Researcher: This site poses an awkward chemical problem. Greasy target residues, among them Phe5, Phe11, Leu61 and Phe65, lie close to charged ones such as Glu68, Arg69, Lys126 and Glu131. A binder has to cover the first group without leaving the second unanswered. The target is a bacterial large polyvalent protein-associated domain-containing protein, perhaps one domain of it.
Target sequence: MDEIFHKTFTFAKQLAKGFYFGVWAKSPPQCPAFGGEVVHITREGWEHIIDDTARTRNDVLGRLFTLERAKKLLEEAAAFQDHRERTDLPQKVEYWMFEAVVAEVKIRVVVRSIAGGQKHFLSVVKKGTIEKELV
The binder is a nanobody, which reaches its target mainly through three loops, CDR1, CDR2 and CDR3.
Starting nanobody: QVQLAESGGGLVQPGGSLRLSCSASGGLAGFIIVGWYRQAPGKQRELVASIINLISPVTNYADSVKGRFTISRDNVEKRVYLEMNNLKPEDTAVYYCNAVDSNGRYWGQGTQVTVSS

Here is the predicted structure of the unmutated complex.
């Protein structure tokens, strides 16, 4: 029934995990929007993306599909589009939101810092695609 | 709403070749997985070939078509192709394009491939 999709999903997740921990986490981006400060690629960011208690498998795939785009965005972005602080928590928590088109796909990336600590990648989500205009 | 369109089916002799093409109404840029399935009369639909478009395209083939069929994606023309070589009567089926994005899975209406003397 969905056996082919399940196998494909599992394989896609394995490929993405290899990139996330084997490539991206070992060469994390020096983000221009933060003056070249490193944005760390952590296990928490991975777990947030693959959290299937809150996400459908298609949603997880969409996020995994955009991981390499998120890397490119954080390496090149000169500015973030929003910055928010949670003041209702025991520790200061800050979020920076980036939104850009990368390789024909619009994505949103969120970076977080806790208690003024190191910034880390928290999430990526696909927001849309750039389609060929018809004549 | 995503609409997929297949083309390139037809009648061909055993040992012949066909090239199937698939396009999407909004282009292919947002699809994580694009592939081809086939269904012969009285049989279940089966995977023929797929491209998983993550870091680098990764292709996957049914054992029965390995070495004979090639799936490819053309980002300029925004199409996915299935090159079918050394066709056999057992390849006779309706061939369907399939695409997967963050919202769902989508199917074309199918194109008939008939391999017969």
């Amino acid at each position: 029934m969905d056996e082919i999709f399940h196998k494909t999903f599992t394989f896609a997740k394995q490929l993405a995990k290899g990139f996330y921990f084997g490539v991206w986490a070992k060469s994390p981006p020096q983000c221009p929007a933060f003056g070249g400060e490193v944005v760390h690629i952590t296990r928490e960011g991975w777990e947030h993306i693959i959290d299937d208690t809150a996400r459908t498998r298609n949603d997880v795939l969409g996020r995994l599909f955009t991981l390499e785009r998120a890397k490119k965005l954080l390496e090149e972005a000169a500015a973030f589009q929003d910055h928010r602080e949670r003041t209702d928590l025991p520790q200061k928590v800050e979020y920076w939101m980036f939104e850009a088109v990368v390789a024909e796909v619009k994505i949103r990336v969120v970076v977080r810092s806790i208690a003024g600590g190191q910034k880390h990648f928290l999430s990526v989500v696909k927001k849309g695609t750039i389609e060929k205009e018809l004549v | 709403q995503v609409q997929l369109a297949e083309s390139g089916g037809g009648l061909v002799q055993p040992g012949g070749s066909l090239r199937l093409s698939c396009s999407a109404s909004g282009g292919l840029a947002g699809f994580i997985i694009v592939g081809w399935y086939r269904q012969a009369p009285g049989k279940q639909r089966e995977l023929v070939a797929s491209i998983i478009n993550l870091i680098s395209p990764v292709t996957n083939y049914a054992d029965s078509v390995k070495g004979r069929f090639t799936i490819s994606r053309d980002n300029v023309e925004k199409r996915v192709y299935l090159e079918m070589n050394n066709l056999k009567p057992e390849d006779t089926a309706v061939y369907y394009c399939n695409a997967v994005d963050s919202n769902g899975r989508y199917w074309g209406q199918g194109t008939q491939v008939t391999v017969s003397s």

Modeller: Residues are counted straight along each chain, not by an antibody scheme. All the structures here are models, and every shift in binding is a prediction, not a measurement. The starting nanobody is the first reference, and a round replaces it only if the modelled interface improves.

Researcher: The first round combines A29N and G30D in CDR1 with I55R in CDR2. In the reference, Ala29 lightly touches target Phe65, Arg69, Glu104 and Val105, Gly30 makes a backbone hydrogen bond to target Lys126, and Ile55 lies against target Phe19 and Glu68. What happens?

Modeller: The modelled interface deteriorates, so the reference stays. The predicted pose is too uncertain for new contacts to be read. Trading greasy Ile55 for a charged chain is a plausible cost, but three mutations arrive together and none can be singled out.

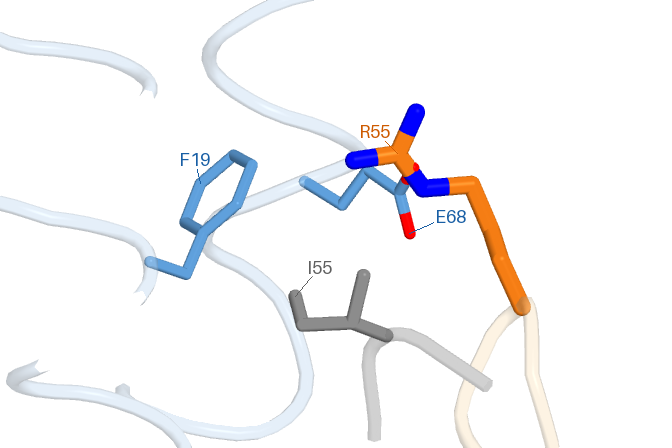
I55R laid onto the earlier design's pose, with the old side chain gray, the new one orange, and target Phe19 and Glu68 blue. The close-ups each come from a single predicted structure, whose polar contacts are dashed; only those that persist from model to model count as bonds in the text.

Researcher: Next is I55D alone, at the same CDR2 position facing target Phe19 and Glu68.

Modeller: Here the modelled interface deteriorates sharply, and the mutation is dropped. Again there is no pose to trust. Asp gives up Ile's greasy surface and brings a negative charge towards Glu68, also negative, which probably explains much of the loss.

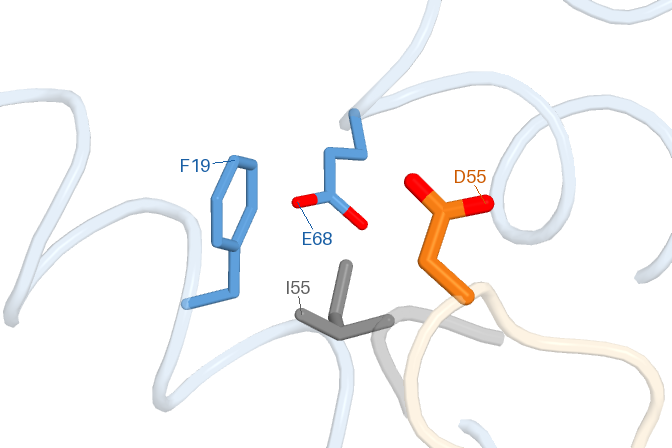
I55D laid onto the earlier design's pose, near target Phe19 and Glu68.

Researcher: The third round is I33L in CDR1. Ile33 rests on target Thr8, and Leu is equally greasy and about the same size. Does the swap matter?

Modeller: It does: the modelled interface deteriorates and Ile33 is kept. Leu33 still rests on Thr8, but the backbone hydrogen bonds from the binder's Asp101 and Gly104 to target Asn58 disappear. Leu branches at a different point from Ile, so shape may be the issue, though the contacts don't show how the change reaches CDR3.

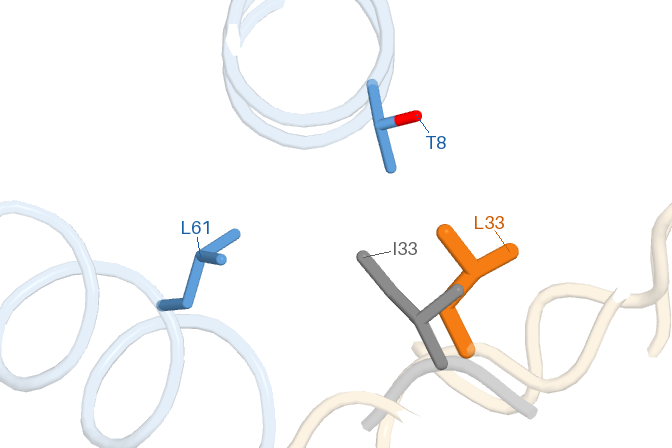
I33L, with target Thr8 and Leu61.

Researcher: Now CDR3, with V100Q. Val100 makes light contact with target Phe5, Asn58 and Leu61.

Modeller: The modelled interface deteriorates with this one too, leaving the reference as it was. Gln100 gains a hydrogen bond to Asn58, and the binder's Lys78 forms a salt bridge with target Glu131. Against that, Asp101 and Gly104 lose their backbone bonds to Asn58. A polar chain beside Phe5 and Leu61 seems a poor trade.

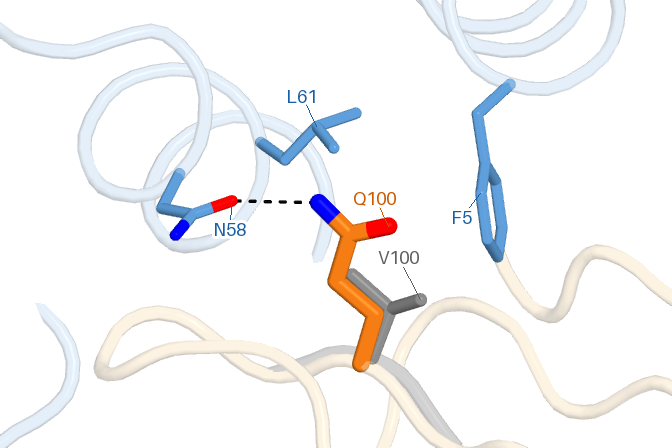
V100Q, with target Phe5, Asn58 and Leu61.

Researcher: The fifth round is N103D, also in CDR3, where Asn103 only grazes target Asn58.

Modeller: The modelled interface improves, and N103D joins the reference. Asp103 still only grazes Asn58. Elsewhere, the binder's Val100 now lies against target Phe5, while Ile32 loses target Gly62. Nothing Asp103 itself touches accounts for the gain.

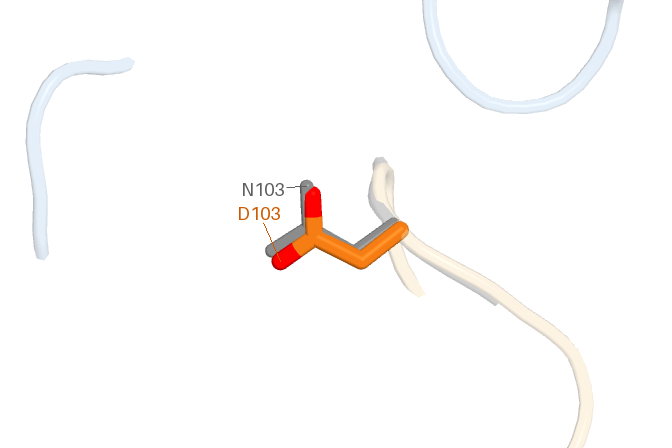
N103D, where no target residue is close enough to be drawn.

Researcher: Then R105N. Arg105, near the end of CDR3, lies against target Phe5 in the reference.

Modeller: This mutation is carried forward as well, because the modelled interface improves. Asn105 keeps Phe5 and adds a hydrogen bond to target Asn58, and the binder's Trp107 reaches target Met1. The likely benefit is a polar partner for Asn58.

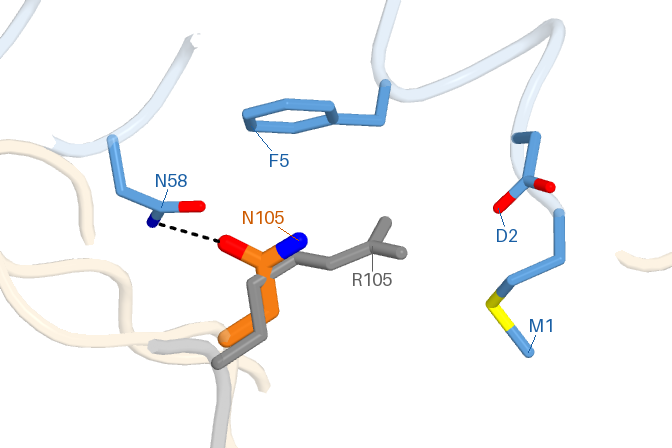
R105N, with target Met1, Asp2, Phe5 and Asn58.

Researcher: Round seven joins A29D in CDR1 to L54W and I55V in CDR2. Ala29 has no steady target contact, Leu54 lies against target Leu64 and Phe65, and Ile55 against target Phe19 and Glu68.

Modeller: With these three, the modelled interface deteriorates, and none is kept. Trp54 holds Leu64 and Phe65 and adds target Ala16. Val55 keeps Glu68 but loses Phe19, as a smaller side chain might. Asp29 touches nothing steadily. The round can't say which mutation does the harm.

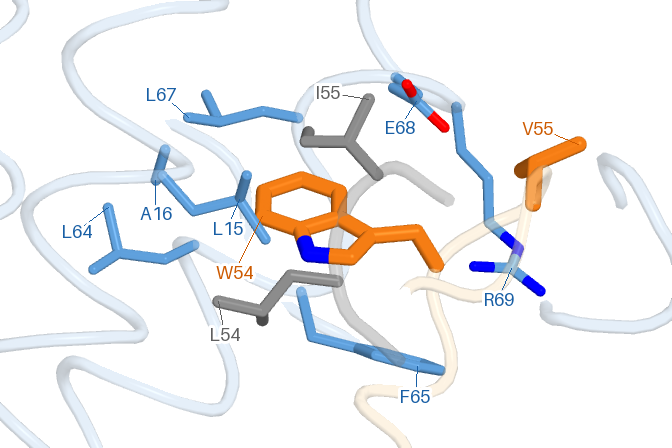
L54W and I55V, with surrounding target residues including Ala16, Leu64, Phe65 and Glu68.

Researcher: Another pair follows: I33V in CDR1 and L54K in CDR2. Ile33 rests on target Thr8, Leu54 on target Leu64 and Phe65. Could Lys54 make use of Glu68?

Modeller: It does form a salt bridge with target Glu68 and still touches Phe65, yet the modelled interface deteriorates and the reference stands. The pose shifts: Val33 has only light contact with Thr8 and Leu61, Ile32 regains target Gly62, and Ile55 meets target Arg69 and Ala103. The smaller Val33 may fill its place less well, but the two mutations aren't separated.

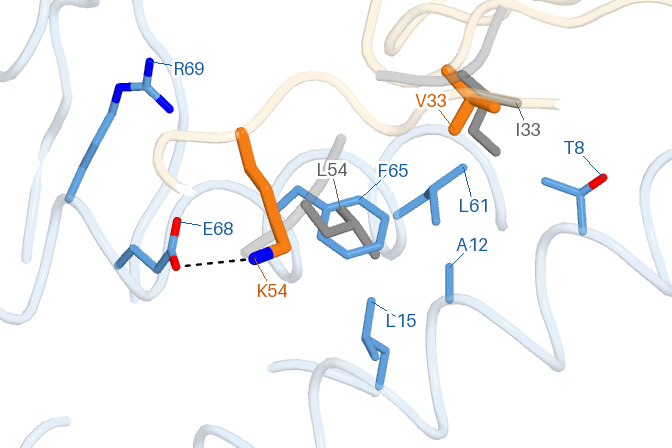
L54K and I33V, with target residues including Thr8, Leu61, Phe65 and Glu68.

Researcher: Round nine is N98L with S102D, both in CDR3. Asn98 has no steady target contact, and Ser102 brushes target Asn58, Asp59, Gly62 and Lys126.

Modeller: The modelled interface improves, and both mutations enter the reference. Asp102 forms a salt bridge with target Lys126, and the binder's Tyr37 gains a hydrogen bond to target Thr8, while Trp107 lets go of Met1. Leu98 still touches nothing steadily. Opposite charges at 102 and Lys126 offer a sensible reason, though not a proven one in a pair.

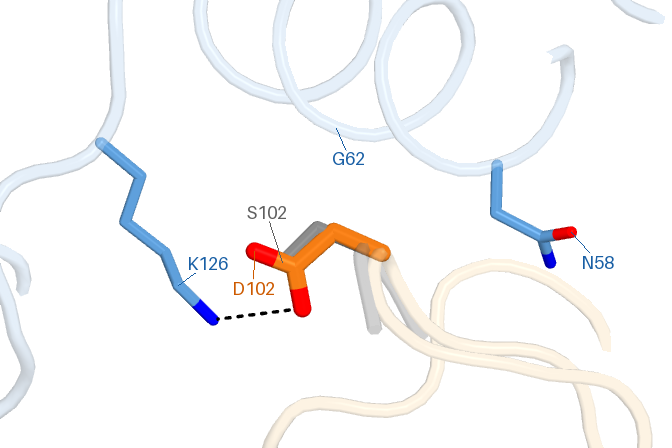
S102D, with target Asn58, Gly62 and Lys126.

Researcher: Now F31L and I32S in CDR1, with I52P in CDR2. Phe31 has no steady target contact, Ile32 lies against target Leu61 and Phe65, and Ile52 against target Phe11, Ala12 and Leu15. That puts two greasy contacts at stake.

Modeller: Even so, the modelled interface improves, and all three are carried forward. The pose shifts. Ser32 makes a hydrogen bond to target Lys126, Leu31 brushes the same lysine, and Pro52 lies against Phe65. Around them, Gly30 has a backbone hydrogen bond to Lys126, Ala29 meets target Thr129, and Ile33 adds Phe65. Val58 loses Phe11 and Val100 loses Phe5. Better polar company for Lys126 may help, but the credit can't be divided.

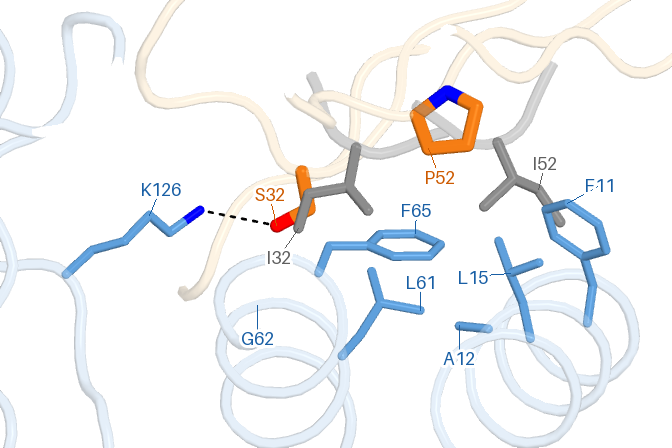
I32S and I52P, with target residues including Phe11, Leu61, Phe65 and Lys126.

Researcher: The next round is G27N in CDR1 with D103E in CDR3. Gly27 grazes target Glu131, and Asp103 grazes target Asn58.

Modeller: The modelled interface deteriorates, so both are left out. On paper the contacts look richer: Asn27 makes a hydrogen bond to target Thr129 and lies against Glu131, and Val100 regains Phe5. Glu103 merely grazes Asn58, as Asp did. These contacts don't explain the result.

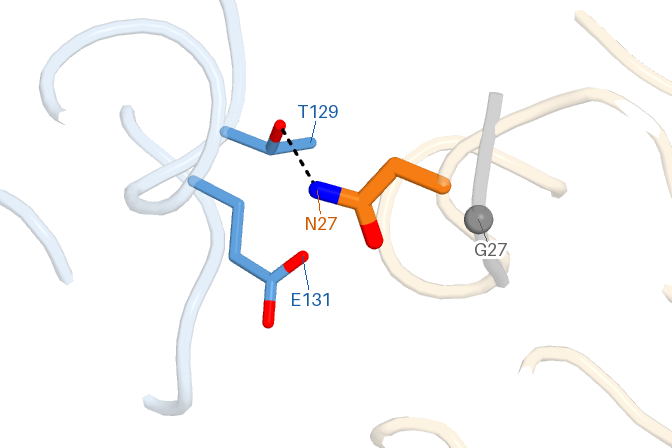
G27N, with target Thr129 and Glu131.

Researcher: Round twelve is L98D alone. Leu98 in CDR3 has no steady contact with the target.

Modeller: The modelled interface is practically unchanged, and the reference keeps Leu98. Asp98 makes no steady contact either. Elsewhere, the binder's Leu54 gains target Glu68 while Asn75 loses a hydrogen bond to target Glu104. A side chain that doesn't engage the target can plausibly change character at little cost.

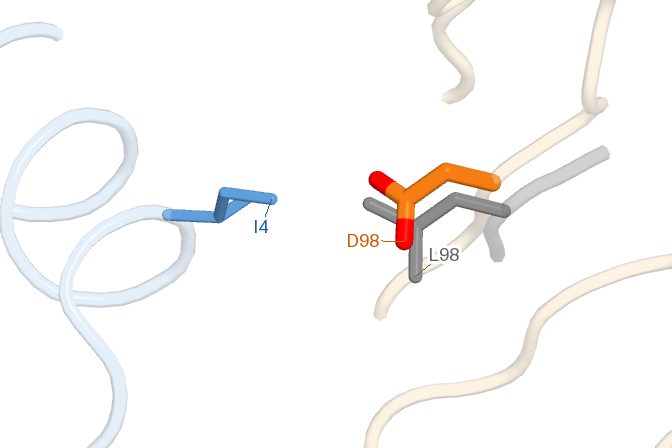
L98D, with target Ile4.

Researcher: Then I33T, I55L and L98P together. Ile33 now lies against target Thr8, Phe11 and Phe65. Ile55 makes a backbone hydrogen bond to target Glu68 and lies against Glu68, Arg69, Lys72 and Ala103. Leu98 still has no steady contact.

Modeller: The modelled interface deteriorates sharply, and all three are rejected. The pose can't be trusted, so new contacts can't be read. Thr33 is more polar than Ile where two phenylalanines wait, which may contribute, but the round doesn't isolate it.

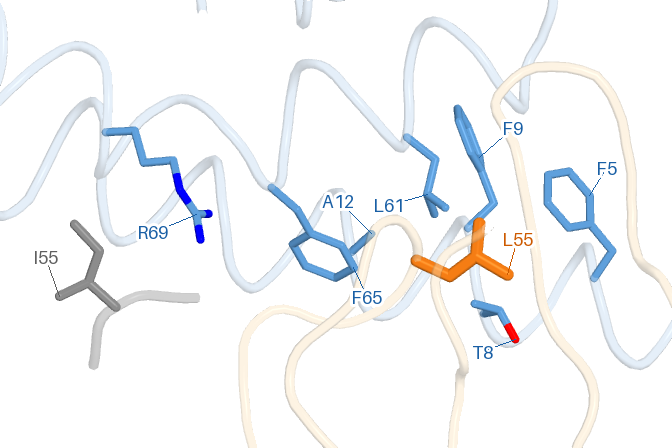
I55L laid onto the earlier design's pose, with target residues including Thr8, Leu61, Phe65 and Arg69.

Researcher: Round fourteen pairs S56N in CDR2 with L98N in CDR3, which restores the starting residue at 98. Ser56 bonds to target Glu68 through both backbone and side chain, and Leu98 has no steady contact.

Modeller: The modelled interface improves, and the reference takes both. Asn56 keeps both hydrogen bonds to Glu68, and Asn98 remains without steady contact. Leu54 gains Glu68, Lys78 gains target Glu131, and Val100 regains Phe5. Asn75 loses its bond to Glu104, and Asn105 loses its firm contact with Phe5 and its bond to Asn58. With gains and losses so mixed, the cause stays open.

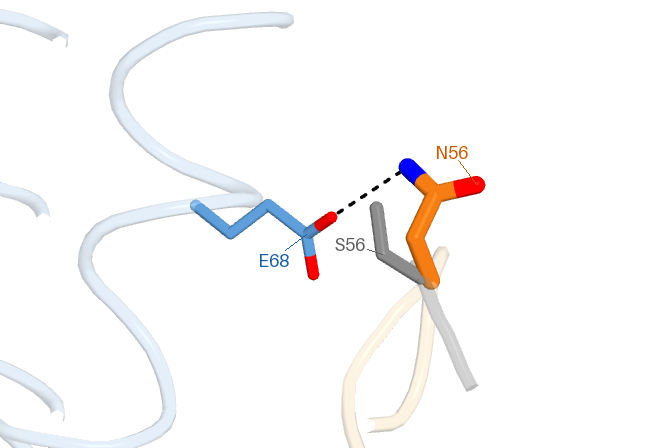
S56N, with target Glu68.

Researcher: What about N56L in CDR2 with G104N in CDR3? Asn56 has those two bonds to target Glu68, and Gly104 makes a backbone hydrogen bond to target Asn58.

Modeller: The modelled interface stays about level, so neither replaces the reference residue. Leu56 can't make the side-chain bond but keeps the backbone one, and Asn104 also keeps its backbone bond. Pro52 gains target Phe11, Asp102 gains a backbone-to-backbone bond with target Asp59, and Asn105 regains Phe5. Those gains may offset the lost bond.

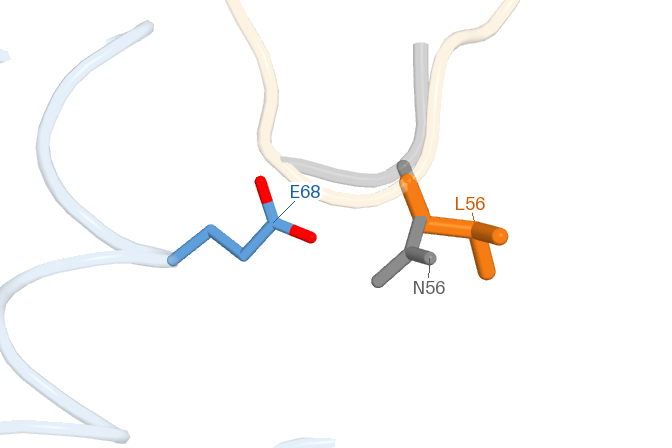
N56L, with target Glu68.

Researcher: Round sixteen brings L28I in CDR1, with G104S and N105R in CDR3. Leu28 has a backbone hydrogen bond to target Glu131, Gly104 has one to target Asn58, and Asn105 lightly touches target Asp2, Phe5 and Asn58.

Modeller: Again there is no real change in the modelled interface, and the reference stands. Ile28 and Ser104 keep their backbone bonds, which don't depend directly on the side chain. Arg105 lies against Phe5 and bonds to Asn58, but Arg45 loses target Ile4 and Val100 loses Leu61.

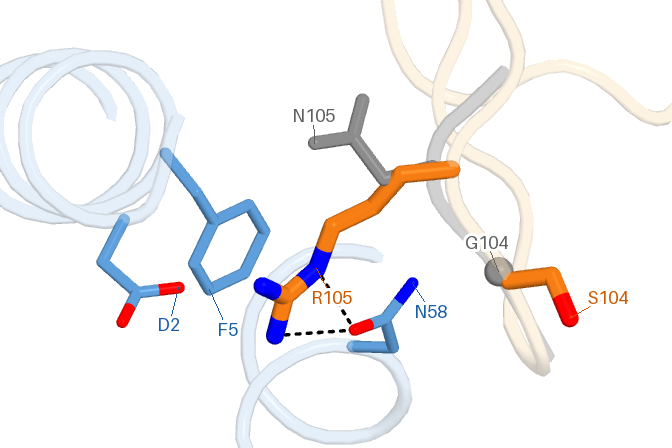
N105R and G104S, with target Asp2, Phe5 and Asn58.

Researcher: Which design comes out best overall?

Modeller: The one from the round with S56N and L98N. Its modelled interface is far better than the starting nanobody's, and its pose is predicted with confidence. Relative to the start it carries F31L, I32S, I52P, S56N, S102D, N103D and R105N.
Final nanobody: QVQLAESGGGLVQPGGSLRLSCSASGGLAGLSIVGWYRQAPGKQRELVASIPNLINPVTNYADSVKGRFTISRDNVEKRVYLEMNNLKPEDTAVYYCNAVDDDGNYWGQGTQVTVSS

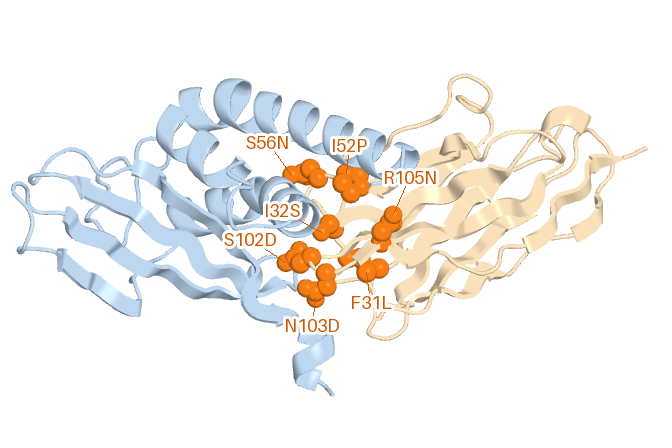
The whole final complex, with the target pale blue, the binder pale orange, and the side chains that differ from the start shown as orange spheres.

Researcher: So what does this target want from a binder?

Modeller: The predictions favor a greasy core with polar groups around it. At binder positions 33 and 55 they favor Ile. Leu at 33 and Asp at 55 each do harm alone, and every other replacement tried there sits in a round that deteriorates. Val suits position 100, between target Phe5 and Leu61, better than Gln. Leu54 also looks worth keeping, though Trp and Lys were tried only in company.

Researcher: And around that core?

Modeller: Target Lys126 seems to welcome Asp102, Ser32 and the backbone of Gly30, though the two side chains arrived with other mutations. Asp103 is favored over Asn for reasons the contacts don't reveal. Asn105 beats Arg when swapped alone, yet a later return to Arg, in company, is roughly neutral. Positions 28, 56 and 104 look tolerant where backbone bonds persist, and 98 tolerates Asp without touching the target. What to avoid is a negative charge at 55, a polar chain at 100, and the assumption that one new hydrogen bond or salt bridge will repay a disturbed core.